Interviewer: What is the target?

Designer: A DinB-like domain-containing protein from Actinomycetes, possibly just one domain of it. The site is largely helical, with a hydrophobic patch bordered by loops and charged side chains.

Interviewer: The target sequence is: MSTSYKDLLVESFDRINDELPEQLSNLIGEQLLWRPTADANSIGWLVWHIARCEDAQMAALTGTDEVYSNGWQEKLDLPYDKADIGYGHSSEQVDAFDVMDSQVLLDYYAAVYKQTKQILDGLSEEDLGKVIPNDPYEATVGVRIVSILNDITQHFGQIAYVRGMQAA

And the starting nanobody is: EVQLVESGGGLVQAGESLRLSCAASGSISDSLYLGWYRQPPGKQREGVAAIIVGGIEQYAESVKGRFAISKANAKNTVYLQMNSLRPEDTAVYYCKVAAFGITYWGQGTQVTVSS

The predicted pose of the binder on its target:
């Protein structure tokens, strides 16, 4: 039996969920907030951004409510609007990120991942091939999900890079 | 273009039941999300119940065990059965249907529960 298109999407999200806790292993609050330069992001901000991007974009694609709206905005208590996913944040906005508990960030991402898995389990291969109505690039559902993966994978790599710089 | 029309609202006493209907002008069989929201007086709209992709039902904690969502694809209709109603359930109830980046809302139906 060949690996399906959907199986590859699921595998990719599974890898991020499995590996993210390891990247934050043994980090304390000051390490979460540390920035290599005034124009760089912190590890804490990157984890939040990854979770927000997956949450908001999967919700927008499928019409479900964001996990963020179900108590997580209040738990994280960040000085950002509820619709904010961090795109285009200034240096001052990144500096305002002040979550010092890596476990609350990981718990939020785990909740987002759980919803992503439920959505993917419910999508058929036929659904993944459908063109999204009014999409300016005529993207299919599957291609839009790949775009989400591409974005969060890039930020995951940035976490590893910042962590390496911090350990030096 | 899909239009949604809610019906079945009204004035009832606490402890009574109501069944809301949301009739869609087009097919809902390809929908990823079918949901009910409510807006209590002076408050923001909040989610009540939903059927998401894969047929999974979701409920707000305040209504679990009292409300039940269902659908009839052949009738293009979503239902909300509301049992053991309380004054705090008083709100305008809205139907939402969504698929792949497109969302439709109904105009709402008033539910008033007197103590």
């Amino acid at each position: 039996m060949s690996t399906s298109y959907k199986d590859l999407l699921v595998e990719s999200f599974d890898r991020i969920n499995d590996e993210l806790p390891e990247q934050l292993s043994n980090l304390i609050g000051e390490q979460l907030l540390w920035r290599p330069t005034a124009d760089a992001n912190s590890i804490g901000w990157l984890v939040w951004h990854i979770a927000r991007c997956e949450d908001a974009q999967m919700a927008a694609l499928t019409g479900t409510d964001e996990v963020y709206s179900n108590g997580w905005q209040e738990k994280l208590d960040l000085p950002y609007d509820k619709a904010d996913i961090g795109y285009g944040h200034s240096s001052e906005q990144v500096d305002a990120f002040d979550v010092m508990d890596s476990q609350v960030l990981l718990d939020y991402y785990a909740a987002v991942y759980k919803q992503t898995k439920q959505i993917l389990d419910g999508l058929s291969e036929e659904d993944l091939g459908k063109v999204i109505p009014n999409d300016p690039y005529e993207a299919t559902v599957g291609v839009r999900i790949v775009s989400i993966l591409n974005d969060i994978t890039q930020h995951f790599g940035q976490i590893a890079y910042v962590r390496g710089m911090q350990a030096a | 273009e899909v239009q949604l029309v809610e019906s079945g609202g009204g004035l009832v006493q606490a402890g009574e039941s109501l069944r809301l209907s949301c009739a869609a002008s087009g097919s809902i069989s390809d929908s990823l999300y079918l949901g009910w929201y409510r807006q209590p007086p002076g408050k923001q709209r909040e989610g009540v119940a939903a059927i998401i992709v894969g047929g999974i039902e979701q409920y707000a904690e305040s209504v679990k065990g009292r409300f039940a969502i269902s659908k009839a694809n052949a009738k293009n209709t979503v239902y909300l059965q509301m049992n053991s109603l309380r004054p705090e359930d008083t709100a305008v109830y809205y139907c939402k249907v969504a698929a792949f980046g497109i969302t439709y809302w109904g105009q709402g139906t008033q539910v008033t529960v007197s103590s």

How do they meet?

Designer: Numbering sequentially along each chain, the binder's CDR1 lies against target T62 to T64, CDR2 against target Q118, I119 and G122, and CDR3 against target L61, L123, P133 and V141. All structures and binding effects here are computed and still need experimental confirmation. Each variant is compared with the best design so far, the reference.

Interviewer: Might the binder be expected to bind more poorly with G to Y at position 101 and I to W at position 102, both in CDR3?

Designer: Yes, poorer binding is expected. Y101 reaches target I132 and R144, but two backbone hydrogen bonds to target L61 disappear, and W102 gives up the contact with target P133. Either swap could be responsible.

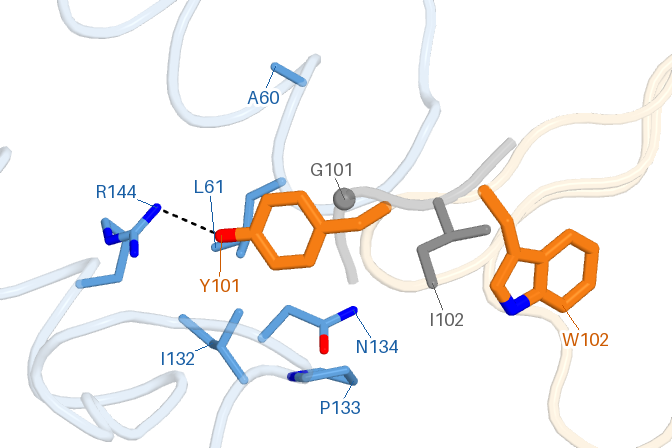
G to Y at 101 and I to W at 102 near target L61, P133 and R144, with old side chains gray, new ones orange and target residues blue. Throughout, dashed lines are the polar contacts of just the one model drawn; some don't hold up in repeat predictions, and the text doesn't count them.

Interviewer: Does D to L at position 30 with Y to A at position 33, in CDR1, outperform the reference?

Designer: No, it is predicted to underperform badly, with no reliable placement on the target. Losing the ring that covers target G63 and T64 may matter more, since binder D30 only grazes target K130.

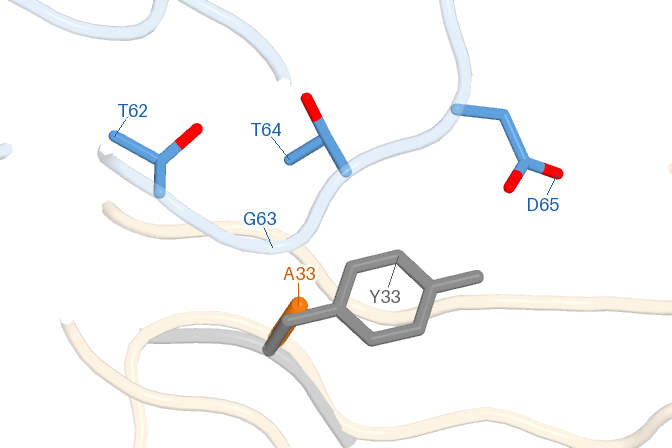
Y to A at 33 beside target T62 to D65.

Interviewer: If we swap A to N at position 98 and F to I at position 100, in CDR3, does the hold change?

Designer: Not really, in the prediction. N98 hydrogen-bonds to the backbone of target A60, while I100 leaves target L123 and V141 for I132 and P133. Gains and losses may cancel, and the reference stays.

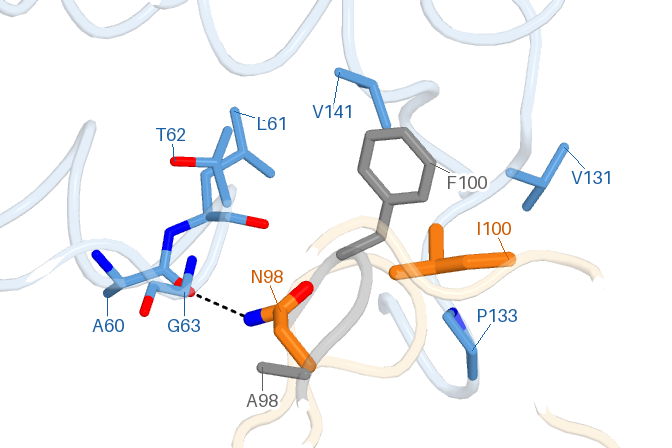
A to N at 98 and F to I at 100 near target A60, P133 and V141.

Interviewer: After G to F at position 101, is binding more or less avid?

Designer: More avid, the prediction says, so this becomes the reference. Glycine offers only a backbone hydrogen bond. F101 keeps one, now to target A60, and packs against target A60, L61, I132 and R144, probably burying exposed hydrophobic surface.

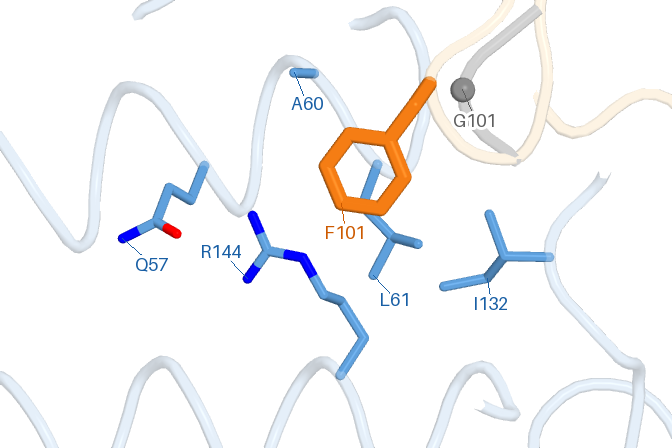
G to F at 101 among target A60, L61, I132 and R144.

Interviewer: Which direction does binding move with V to I at position 53, in CDR2, and A to S at position 98?

Designer: Downward, as modelled. I53 keeps valine's contacts with target I119, G122 and L123 and adds a hydrogen bond to target Q118, while S98 meets target G63. The contacts don't explain the drop.

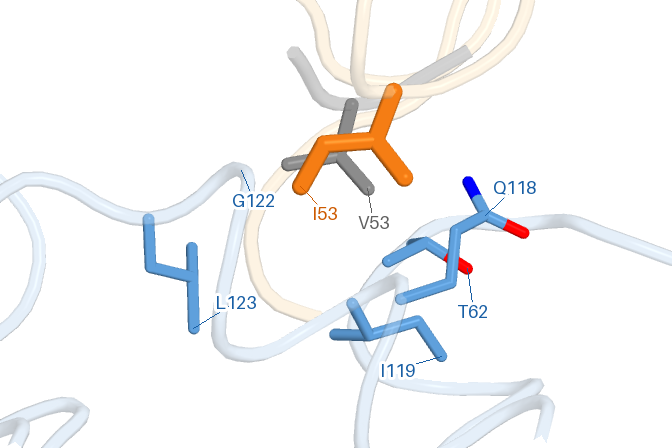
V to I at 53 against target I119, G122 and L123.

Interviewer: Might G to T at position 54, in CDR2, with F to G at position 101 bind more poorly?

Designer: Yes, much poorer binding is expected. T54 reaches target Q118 and D121, but G101 surrenders the ring's packing. That undoes the earlier gain and probably accounts for part of the loss.

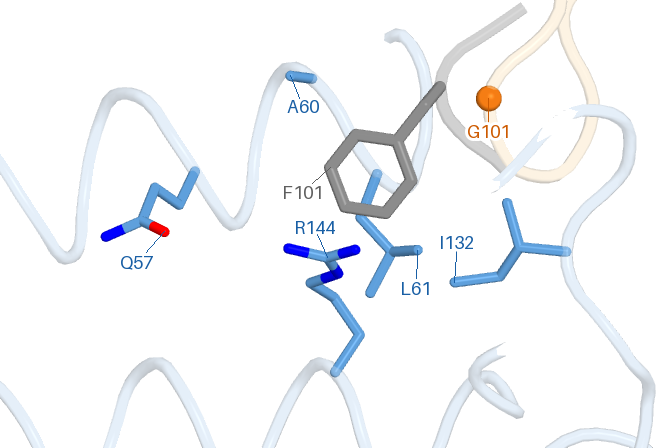
F to G at 101 near target L61, I132 and R144.

Interviewer: Is it correct that L to F at position 32, in CDR1, with F to L at position 100 outperforms the reference?

Designer: Incorrect; predicted binding falls far short. The binder shifts, F32 reaches target G122, and L100 loses target V141 and the backbone bond to target L61. The extra bulk at 32 may displace the loops.

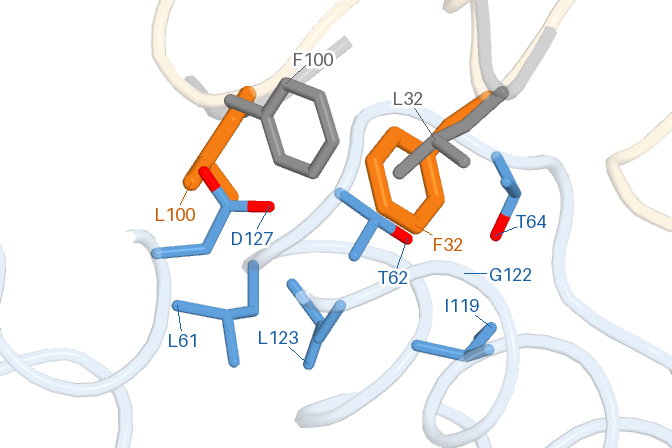
L to F at 32 and F to L at 100 near target T62 and L123, with the old binder laid onto the new pose.

Interviewer: If we swap I to S at position 52, in CDR2, and F to V at position 101, does it hold on differently?

Designer: Yes, it is predicted to lose much of its hold, and its placement is uncertain. Both side chains shrink, plausibly uncovering target T64 and the patch around target I132.

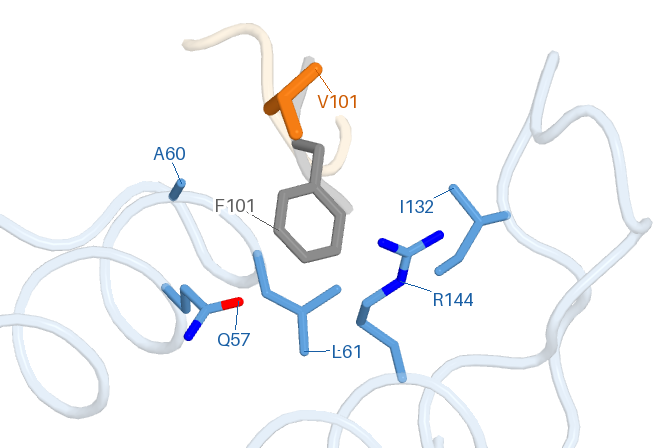
F to V at 101 near target L61, I132 and R144.

Interviewer: After I to A at position 102, more or less avid?

Designer: Less avid, by the prediction. Alanine appears too short to rest on target P133 as isoleucine does, and binder V53 and L32 also lose target L123.

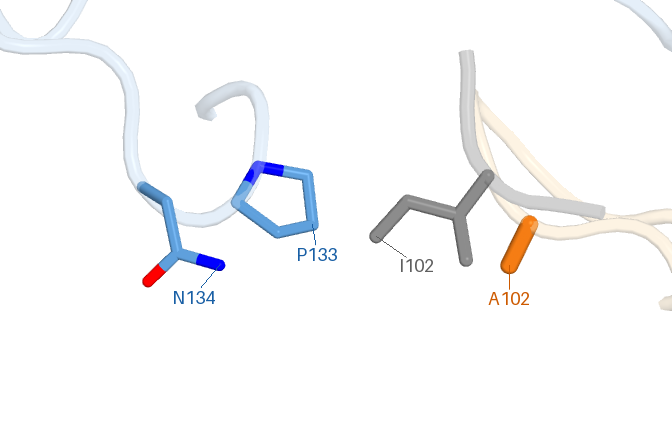
I to A at 102 beside target P133 and N134.

Interviewer: Which way does binding move with G to V at position 55, in CDR2?

Designer: Steeply downward, as computed. G55 has no steady contact, whereas V55 meets target K130 and P133 in a different binding orientation. The loop may need glycine's backbone freedom.

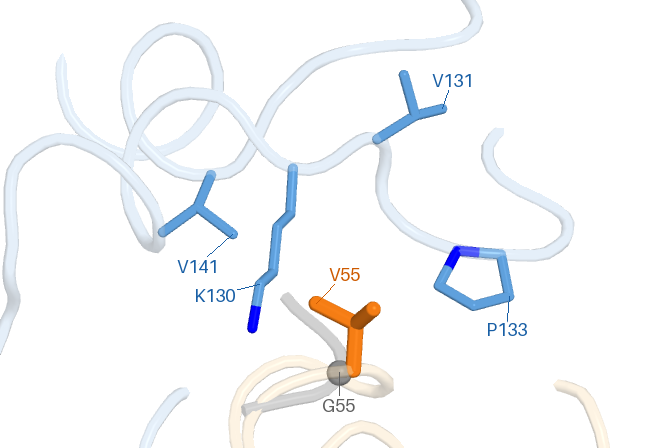
G to V at 55 near target K130 and P133, with the old binder laid onto the new pose.

Interviewer: Might L to V at position 32 with A to Y at position 99, in CDR3, bind more poorly?

Designer: No, it should bind better, and it becomes the reference. V32 keeps target T62 but drops L123, and Y99, like alanine, only brushes target L61. Binder K96 gains a salt bridge to target D65 as binder D30 loses one to target K130. Neither swap has an evident claim to the gain.

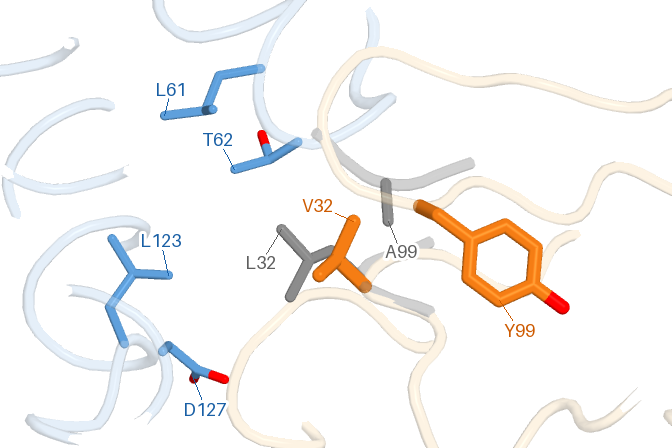
L to V at 32 and A to Y at 99 near target L61, T62 and L123.

Interviewer: Does F to I at position 100 with F to V at position 101 outperform the reference?

Designer: No, it is predicted to do far worse. I100 retains only target V141, and V101 loses target A60 and R144, though it gains P133. These smaller, branched side chains seem unable to cover what the two rings do.

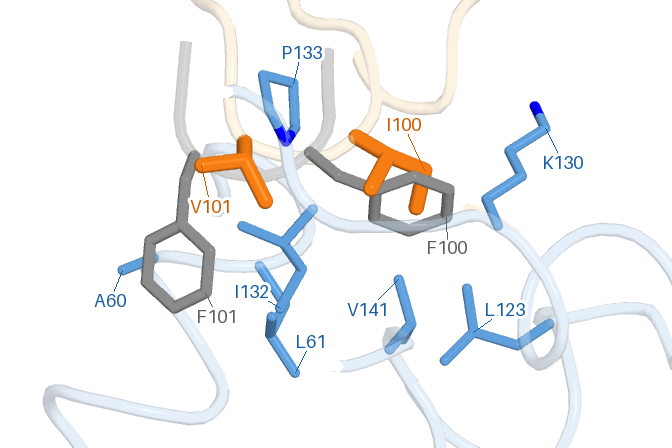
F to I at 100 and F to V at 101 near target L61, I132 and V141.

Interviewer: If we swap S to L at position 31 and Y to F at position 33, in CDR1, does the hold change?

Designer: Yes, it is expected to hold on better, making this the reference. Position 31 has no steady contact either way, and F33 covers target G63 and T64 as tyrosine does, so the hydroxyl looks dispensable. Binder Q58 gains a hydrogen bond to target Q115, and binder Y99 reaches target P133, so the benefit may be indirect.

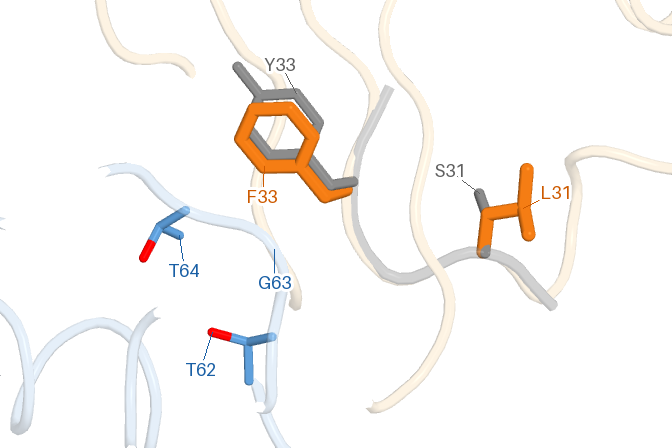
S to L at 31 and Y to F at 33 near target T62 to T64.

Interviewer: After F to R at position 33, more or less avid?

Designer: Much less avid, the prediction suggests. R33 keeps target T64 but loses G63, and CDR2 loses contacts too. A flat ring probably suits the exposed backbone at glycine better than a flexible, charged chain.

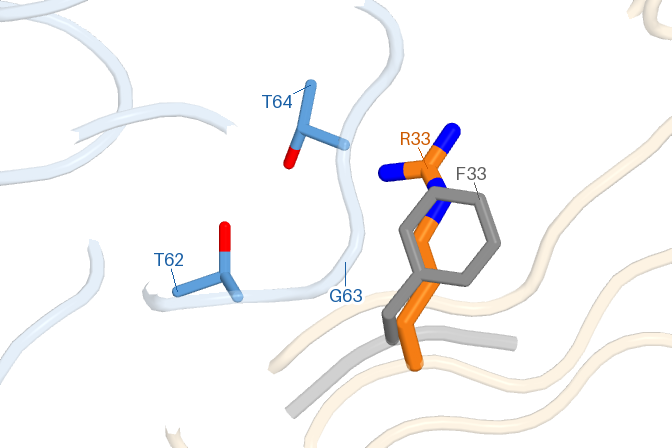
F to R at 33 beside target G63 and T64.

Interviewer: Which direction with F to Y at position 100?

Designer: Nowhere; predicted binding stays about flat, and the reference keeps phenylalanine. Y100 loses target D127 but still packs on target L61, L123 and V141, suggesting that the ring does the work.

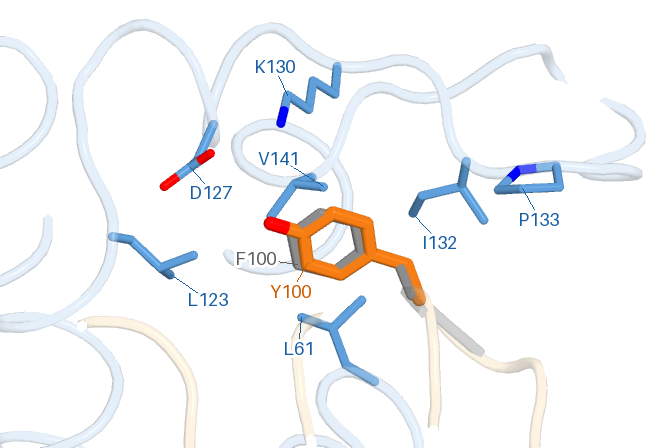
F to Y at 100 among target L61, L123, D127 and V141.

Interviewer: Might F to P at position 33 with F to M at position 100 bind more poorly?

Designer: Yes, far poorer binding is expected, with no dependable pose. The rings on target G63 and L123 both go, and proline may also distort CDR1.

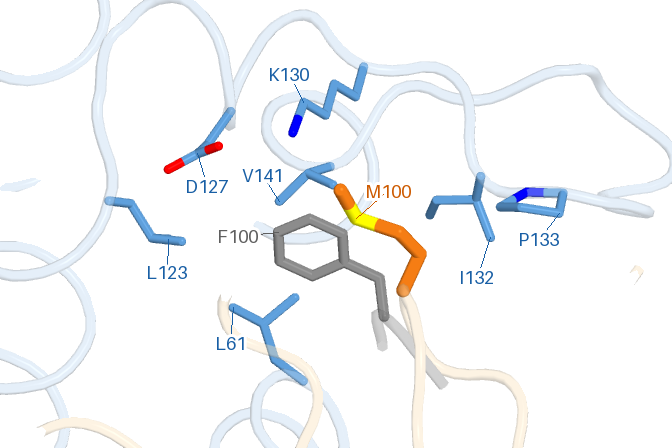
F to M at 100 near target L61, L123 and V141.

Interviewer: Does V to L at position 53 with Y to S at position 99 outperform the reference?

Designer: No, it is predicted to fare far worse, and where it sits is unclear. Leucine may crowd the helix at target I119 and G122, while serine may fall short of target P133.

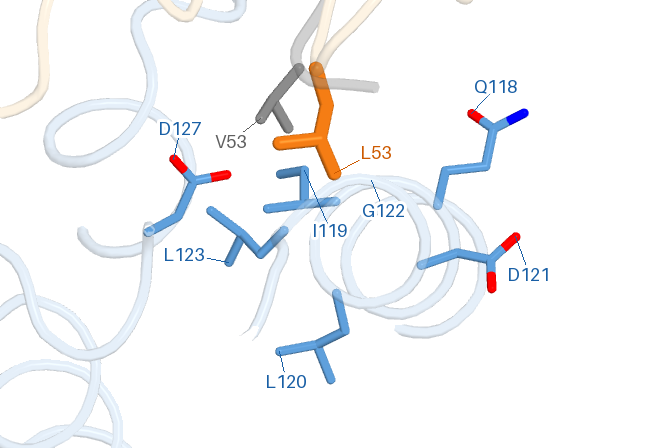
V to L at 53 near target I119, G122 and L123, with the variant laid onto the earlier design's pose.

Interviewer: Which design comes out best overall?

Designer: The one carrying L31, V32, F33, Y99 and F101. It has a confidently modelled interface and is predicted to bind far better than the start. Its sequence is: EVQLVESGGGLVQAGESLRLSCAASGSISDLVFLGWYRQPPGKQREGVAAIIVGGIEQYAESVKGRFAISKANAKNTVYLQMNSLRPEDTAVYYCKVAYFFITYWGQGTQVTVSS

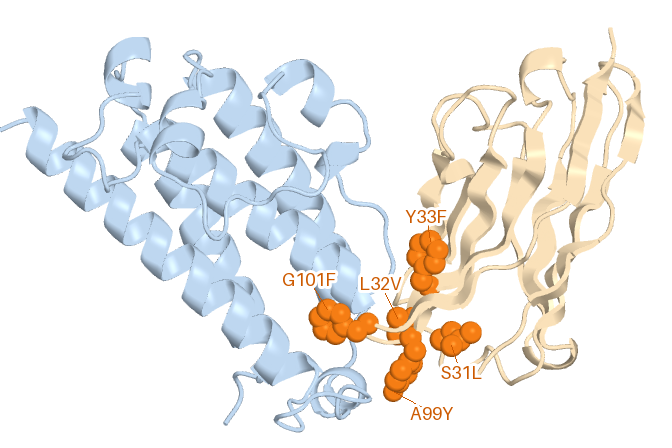
The final complex, with the target pale blue, the binder pale orange and side chains that differ from the start as orange spheres.

Interviewer: So what does this target want from a binder?

Designer: The predictions favor aromatic rings on its hydrophobic patch: F at binder 101 against target L61 and I132, and F or Y at 100 against target L123 and V141. They favor another ring at 33 over target G63 and T64, I at 102 on target P133, compact V at 53 against the helix, and G at 55. Binder Y37, Q58 and K96 supply hydrogen bonds, though no swap tests them. V32 with Y99, and L31 with F33, are supported only as pairs.

They disfavor R at 33, V at 55 and A at 102. Evidence from paired swaps also cautions against enlarging 32 or 53 and shrinking 101 or 100, although one variant with I100 holds level.